A methionine, carried on a short helix and flanked by a phenylalanine and a glycine-rich loop, gave this site its character. The target was acyl-CoA thioesterase-1 from Rhodobacterales, possibly a single domain of it, and the binder was a nanobody. All structures and binding effects described here were computed, and none was measured.

Target: MGKALAVGLFMGGPVWAEEVVVAALGDSLTHGYGLAPEKGFVPALERWLTAQGADVRLINAGVSGDTTQGGLARVGWTLTPEVDAMIVALGGNDVLRAIDPAVSRGNLAGIIEAARAQGVEILLVGMRAPLNYGAAYKEAFDGMYGALSEEYGVALAPDFFEGLRDVPTEEMGSVMQGDGLHPNAAGVERIVEALGPYVLQFVEGVD

Starting nanobody: QVQLQESGGGLVQPGGSLRLSCAASGTSRLGYNMGWYRQAPGKERELVASINLFDKLYYAESVEGRFTISRDNVKNTLYLQMNSLKPEDTAMYYCRDLLTGSWGQGTQVTVSS

Computed backbone of the complex, before any changes:
Amino acid sequence: MGKALAVGLFMGGPVWAEEVVVAALGDSLTHGYGLAPEKGFVPALERWLTAQGADVRLINAGVSGDTTQGGLARVGWTLTPEVDAMIVALGGNDVLRAIDPAVSRGNLAGIIEAARAQGVEILLVGMRAPLNYGAAYKEAFDGMYGALSEEYGVALAPDFFEGLRDVPTEEMGSVMQGDGLHPNAAGVERIVEALGPYVLQFVEGVD
Amino acid sequence: QVQLQESGGGLVQPGGSLRLSCAASGTSRLGYNMGWYRQAPGKERELVASINLFDKLYYAESVEGRFTISRDNVKNTLYLQMNSLKPEDTAMYYCRDLLTGSWGQGTQVTVSS
Repeated sequence: MGKALAVGLFMGGPVWAEEVVVAALGDSLTHGYGLAPEKGFVPALERWLTAQGADVRLINAGVSGDTTQGGLARVGWTLTPEVDAMIVALGGNDVLRAIDPAVSRGNLAGIIEAARAQGVEILLVGMRAPLNYGAAYKEAFDGMYGALSEEYGVALAPDFFEGLRDVPTEEMGSVMQGDGLHPNAAGVERIVEALGPYVLQFVEGVD
Repeated sequence: QVQLQESGGGLVQPGGSLRLSCAASGTSRLGYNMGWYRQAPGKERELVASINLFDKLYYAESVEGRFTISRDNVKNTLYLQMNSLKPEDTAMYYCRDLLTGSWGQGTQVTVSS
């Protein structure tokens, strides 16, 4: 007598009627570095989605410091049989280390290919490089997410930090931790408010 | 403890240029949310320019088009390029970490014929 799936409840209701299991593959931003466990990105996103009526469970597969190469190296064991979909938010550490965007793009392509081989849907989440490595670097890095989404036909949330971009610079302390790189709890809430609609649309499309 | 030190000030004629630098020590990283302030004799400190983590720029109206804030993460240095300098730009210039509130010691800029 295990739990029965409520398959019959789907006949007159929403397209999805059972829990969608989403792995969040990412770095310290995904992991929730510097925050109490319940204040991190993954738990905050899960609460937001649940408040919108989604039946989801998010698995935190963030590893602090991970580059796109680090994510690729562990994507295979992140894709357990229960995972229906995956959010990929990587590239910030590539930028911090000035990794060639062509290398980053190749690694993200490998992650997408691994997920497709397992029948797992992908939401790619974009990052933006600063101008301090030059305009050519920034253009190549920022553009790779849209290019991969188009090439592989995967969903895209164009900008992980969209919810913070309008914060006045003098007020960045209200949304960032003391290192100036990682959001605090309030910053995470703003990020989730901006990203949530993309993730909701994505999970509603997963069979 | 982060210590901020400005340099590059000096005496310049109207219409001239200077580039100010701000370097950090202590934990070895210059913050991502930085500002340049100035204080003329008898006046309050005022924000002149700022840059944040996302390269969002601000310039006071009095300096827009003449001053450029930038940073170089490799050299761990914040810059203020000041062009077309005017006598009213004469002030002590300070860099500030806008997250921690830390101030530099200041560097004097004097624009005089």

Numbering ran sequentially along each chain, with no antibody scheme. At the start, the binder's N33, F54 and L99 all met that methionine, the target's M172. Each trial edited the incumbent, the best design so far, and was compared with it.

Trial 1 combined L53F in CDR2 with L98F in CDR3. L53 had only grazed the target's M176, G180 and L181, and L98 its T169. Predicted affinity increased, and both edits were carried forward. F53 rested against the target's F161 and L181, and F98 against T169 and E170. The larger rings probably reached surface that the leucines had left open, though their contributions were not separated.

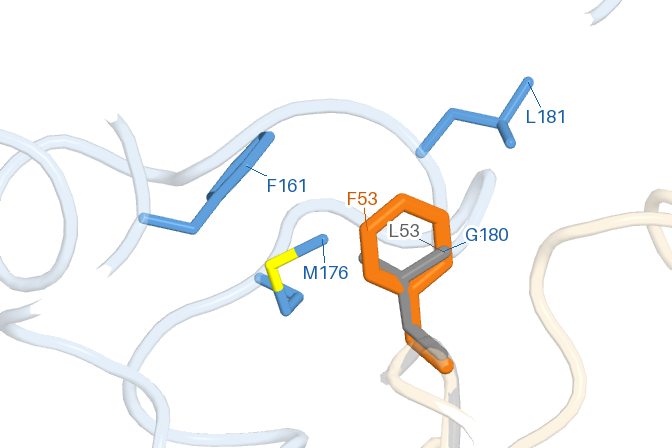
L53F beside the target's F161, M176, G180 and L181, with the old side chain gray, the new one orange and target residues blue. The close-ups each come from a single predicted structure, whose polar contacts are dashed; only those that persist from model to model count as bonds in the text.

Trial 2 made F54D in CDR2, replacing a ring that lay against the target's F161, L164, R165 and M172. Computed binding went down sharply, and the variant could not be placed reliably. Aspartate might in principle pair with R165, but a short, charged group presumably could not cover this largely nonpolar patch.

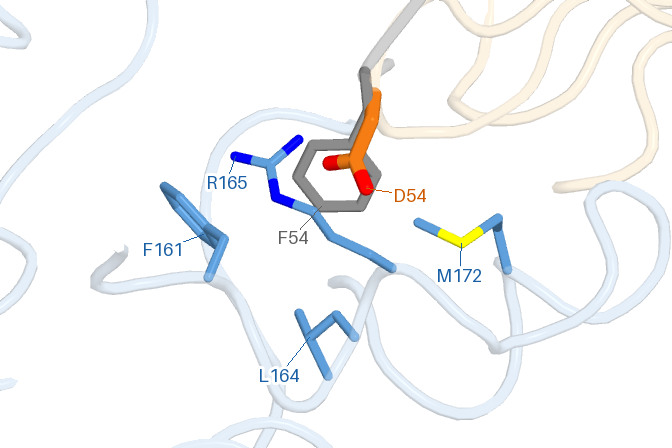
F54D, overlaid on the earlier pose, with the target's F161, L164, R165 and M172.

Trial 3 joined L30F and G31T in CDR1 to F98W. Neither CDR1 residue had a steady contact, while F98 touched the target's T169 and E170. The variant was expected to be a much weaker binder, and its position was uncertain. Every edit added bulk, so crowding was plausible but could not be traced to one of them.

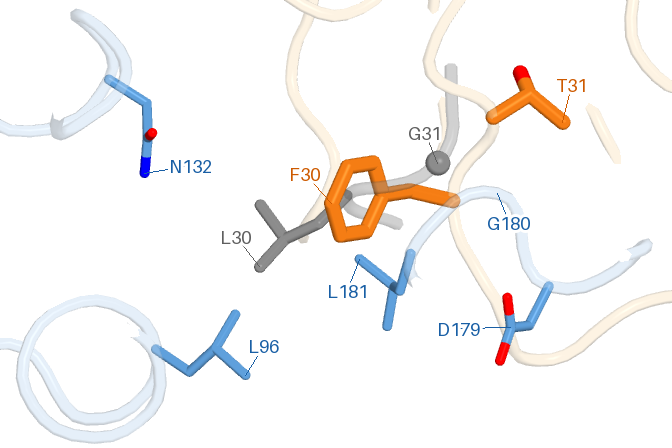
L30F and G31T, overlaid on the earlier pose, near the target's L96, N132 and D179 to L181.

Trial 4 paired S28R in CDR1 with K56N in CDR2. S28 made no lasting contact, and K56 merely brushed the target's R165, D166, V167 and T169. Predicted affinity decreased greatly, with no dependable binding arrangement. Such faint contacts did not explain the loss.

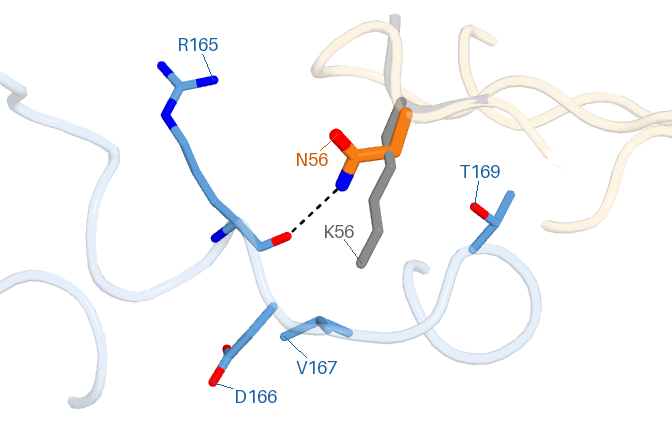
K56N near the target's R165, D166, V167 and T169.

Trial 5 brought together S28K, N52Q and F54Y. S28 was free of steady contacts, N52 in CDR2 nestled against the target's T169 and hydrogen-bonded to it, and F54 covered the patch around F161. Computed binding went down steeply, leaving the complex poorly defined. A longer amide could have displaced the hydrogen bond, or the added hydroxyl could have sat badly among nonpolar groups.

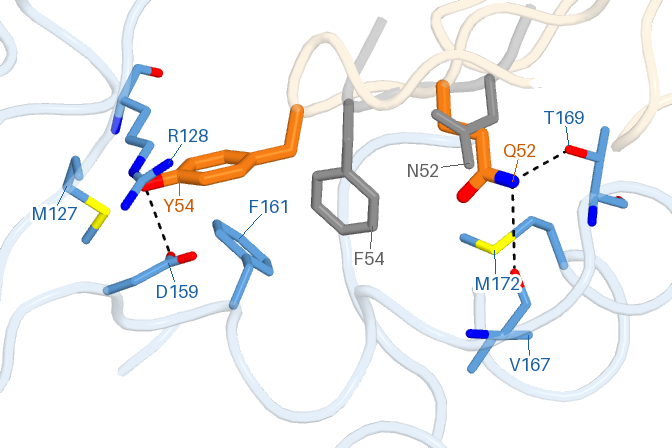
F54Y and N52Q among the target's D159, F161, V167, T169 and M172.

Trial 6 tested S50L, N52Q and L99D. S50 skimmed the target's T169, N52 bonded to it, and L99 in CDR3 now leaned on M172 alone. The model predicted a large decrease in affinity and settled on no reliable placement. Setting a charge against methionine and disturbing the fit around T169 were both credible causes.

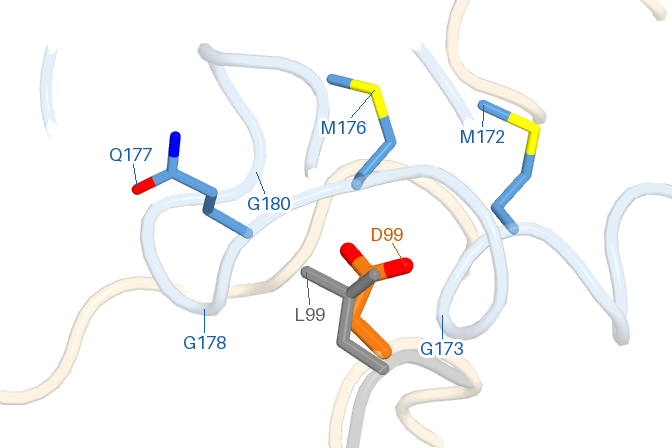
L99D, overlaid on the earlier pose, beside the target's M172, G173, M176 and G178.

Trial 7 introduced N33F in CDR1 and N52F, exchanging asparagines that touched the target's M172 and T169, respectively. This design was expected to be a far weaker binder, and its orientation was unresolved. The rings may have been too large, and phenylalanine could not supply a side-chain hydrogen bond to T169.

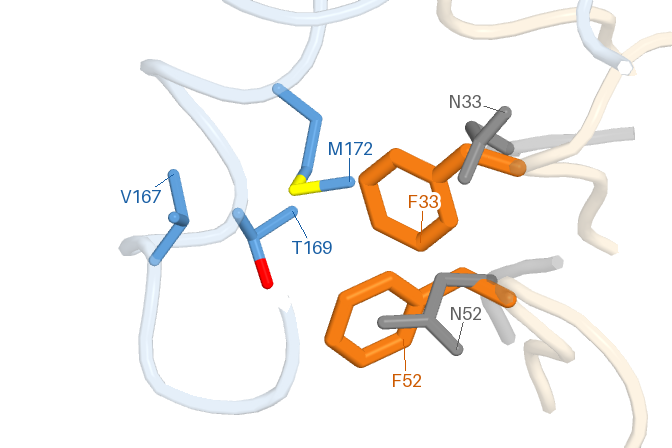
N52F and N33F with the target's V167, T169 and M172.

Trial 8 made L99I, reshaping the side chain that leaned on the target's M172. Computed binding went up, and the variant became the incumbent. I99 kept M172 and also reached M176, G178 and G180, although the binder's F54 lost touch with M172. Branching nearer the backbone seemed to suit this loop, whose glycines let a nonpolar group approach closely.

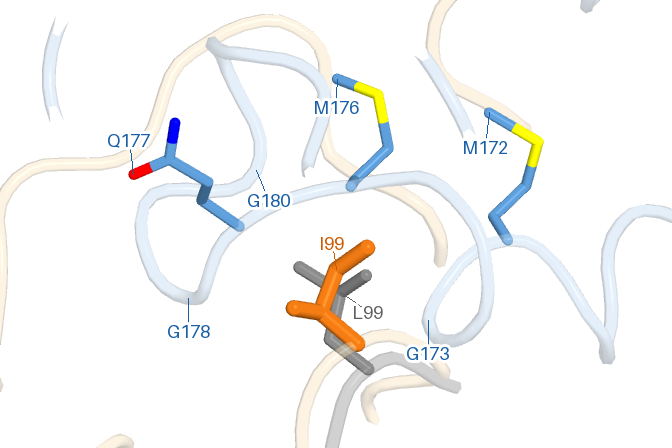
L99I beside the target's M172, G173, M176, G178 and G180.

Trial 9 changed only the hydrogen-bonding partner of the target's T169, with N52L. Predicted affinity decreased markedly, and no trustworthy complex emerged. Because leucine resembles asparagine in size and branching, the result suggested that the polar amide itself mattered.

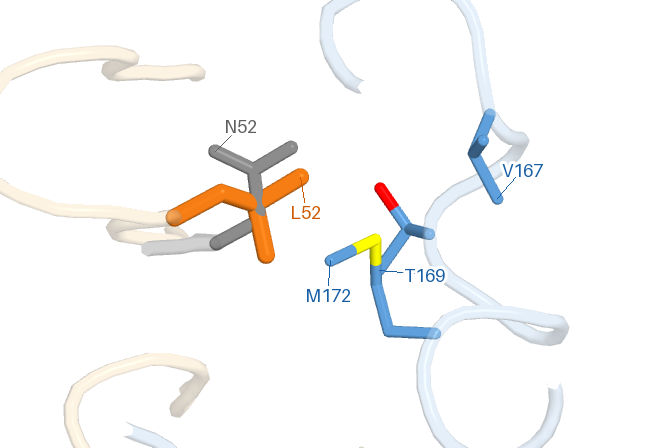
N52L with the target's V167, T169 and M172.

Trial 10 was the reversion F53L, removing a ring that by then touched the target's F161, M176 and L181. Computed binding stayed about level, and the incumbent was retained. L53 held only L181, and the binder's L30 left the target's L96. However, the binder's Y32 gained contact with L181, and its N33 formed a hydrogen bond to the backbone of G180. These gains perhaps compensated, and the ring appeared dispensable in this background.

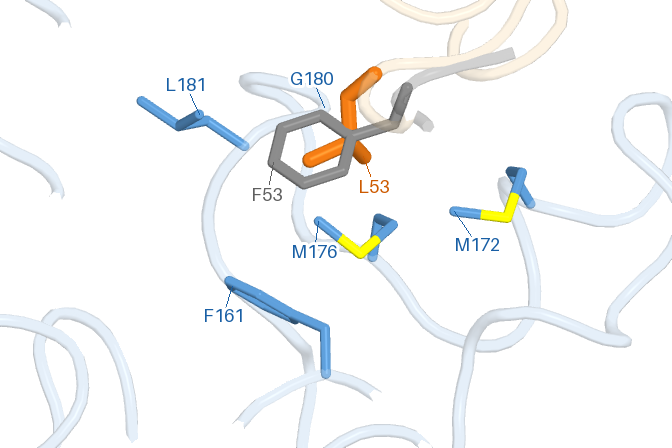
F53L among the target's F161, M172, M176, G180 and L181.

Trial 11 repeated F53L alongside R29Q in CDR1 and F98N. R29 had no steady partner, F53 met the target's F161, M176 and L181, and F98 spanned T169 and E170. Computed binding went down a long way. Q29 found no partner either, L53 again held only L181, and N98 kept E170 but lost T169, which the binder's S50 now touched. Since F53L alone had been neutral, losing the broad ring at 98 was the likeliest cause, although R29Q was not excluded.

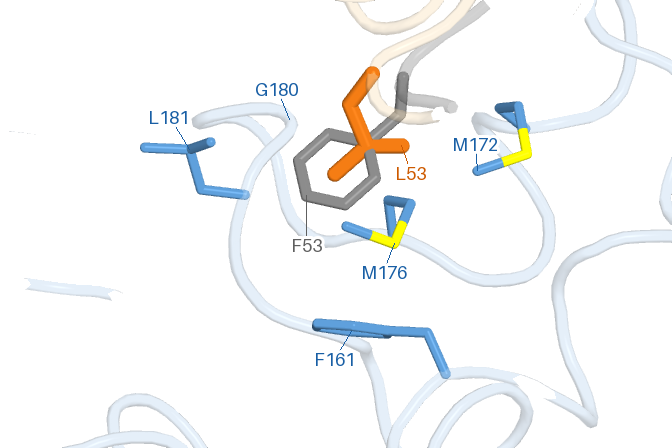
F53L with the target's F161, M172, M176, G180 and L181.

Trial 12 combined N52T and F98I, altering two residues in contact with the target's T169, the latter also with E170. A much weaker binder was expected, with no well-defined placement. Threonine may have been too short to reproduce the hydrogen bond, and isoleucine lacked the ring's flat face.

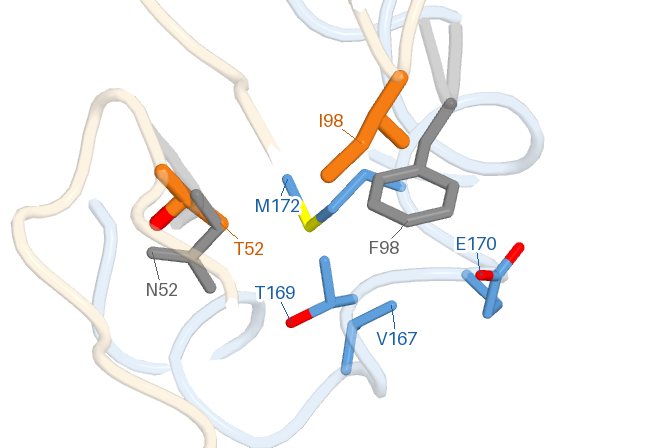
F98I and N52T near the target's V167, T169, E170 and M172.

Trial 13 remodelled CDR1 with T27S, R29Y and G31N. T27 had brushed the target's G178 and D179, G31 had brushed G180, and R29 had no stable contact. Predicted affinity was essentially unchanged, so the edits were not kept. Y29 settled against G178 and D179, while S27 and N31 made no lasting contact and the binder's L30 left the target's L96. The gains and losses may have cancelled.

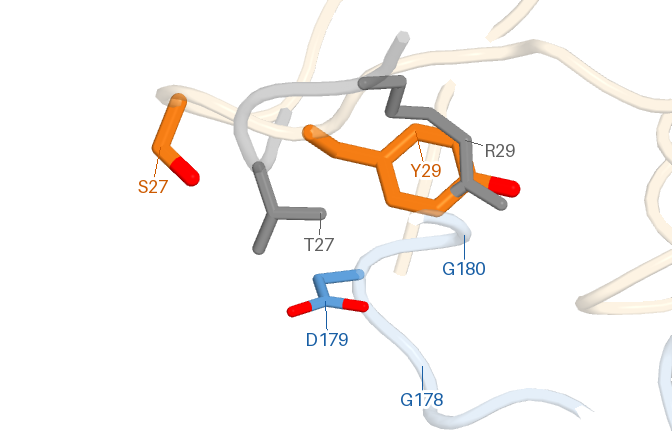
R29Y and T27S beside the target's G178, D179 and G180.

Trial 14 comprised R29H, F53Y and D55V. R29 was unengaged, F53 touched the target's F161, M176 and L181, and D55 in CDR2 lay against L131 and hydrogen-bonded to its backbone. Predicted affinity decreased. H29 only skimmed G178 and D179, Y53 retained just F161, and V55 scarcely reached L131. Valine's side chain cannot accept a hydrogen bond, which offered one explanation, and the reduced contact at 53 offered another.

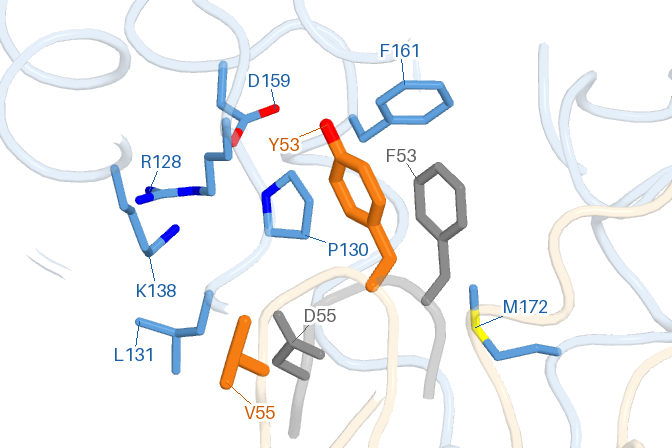
F53Y and D55V with the target's P130, L131, D159, F161 and M172.

Trial 15 applied G31N, F53M and I99V. G31 grazed the target's G180, F53 met F161, M176 and L181, and I99 touched M172, M176, G178 and G180. The variant was expected to be a stronger binder and became the incumbent. N31 still only grazed G180, M53 traded L181 for M172, and V99 added G173. A flexible methionine and a compact valine may have fitted more snugly around the target's methionines, but no edit was tested alone.

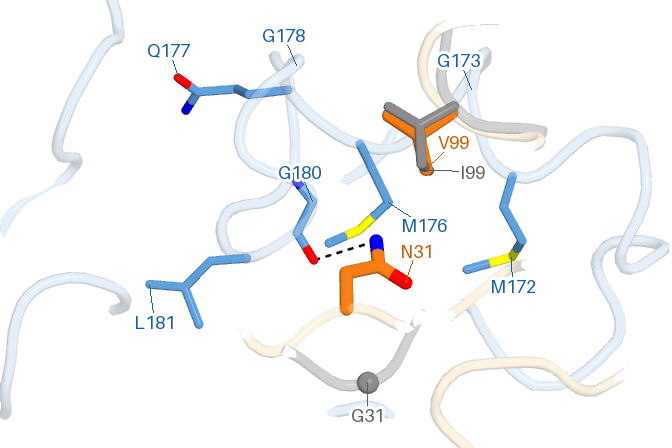
I99V and G31N near the target's M172, G173, M176, G178 and G180.

Trial 16 made T27N, at a position then without steady target contact. Computed binding held roughly constant, and the incumbent stayed. N27 was likewise unengaged, and a new contact between the binder's L47 and the target's E170 brought no evident benefit.

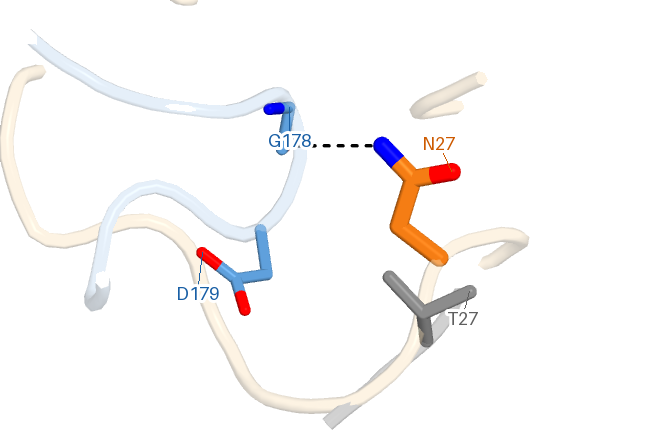
T27N near the target's G178 and D179.

The best design overall came from trial 15 and differed from the start by G31N, L53M, L98F and L99V. Its predicted affinity was far higher than the starting nanobody's, and its interface was modelled with confidence.

Final nanobody: QVQLQESGGGLVQPGGSLRLSCAASGTSRLNYNMGWYRQAPGKERELVASINMFDKLYYAESVEGRFTISRDNVKNTLYLQMNSLKPEDTAMYYCRDFVTGSWGQGTQVTVSS

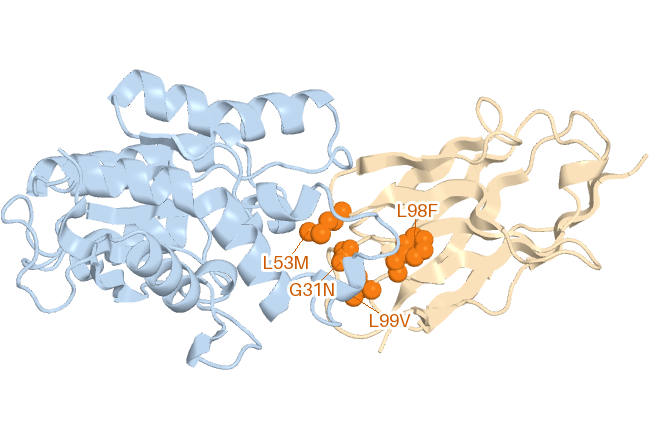
The whole final complex, with the target pale blue, the binder pale orange and side chains that differ from the start as orange spheres.

The predictions favored nonpolar cover over the target's F161, M172 and M176, bordered by well-placed hydrogen bonds. The clearest preferences were for the binder's phenylalanine at 54, against F161, L164 and R165, and its asparagine at 52, bonded to T169. Position 99 favored a compact, beta-branched hydrophobe between M172 and the glycine-rich loop. Position 53 accepted leucine or phenylalanine and held methionine in the best design, while phenylalanine at 98 appeared to suit T169 and E170. The binder's D55 and framework N73 supplied hydrogen bonds to the target's L131 backbone and N132, and its N33 sat against M172, though none of these was probed alone.

The predictions argued against replacing N52 or putting an acid at 54. Less certainly, because other edits accompanied them, they disfavored an acid at 99, a ring at 33, exchanging F98 and removing the carboxylate of D55. Changes at the CDR1 fringe, on their own, brought no computed gain.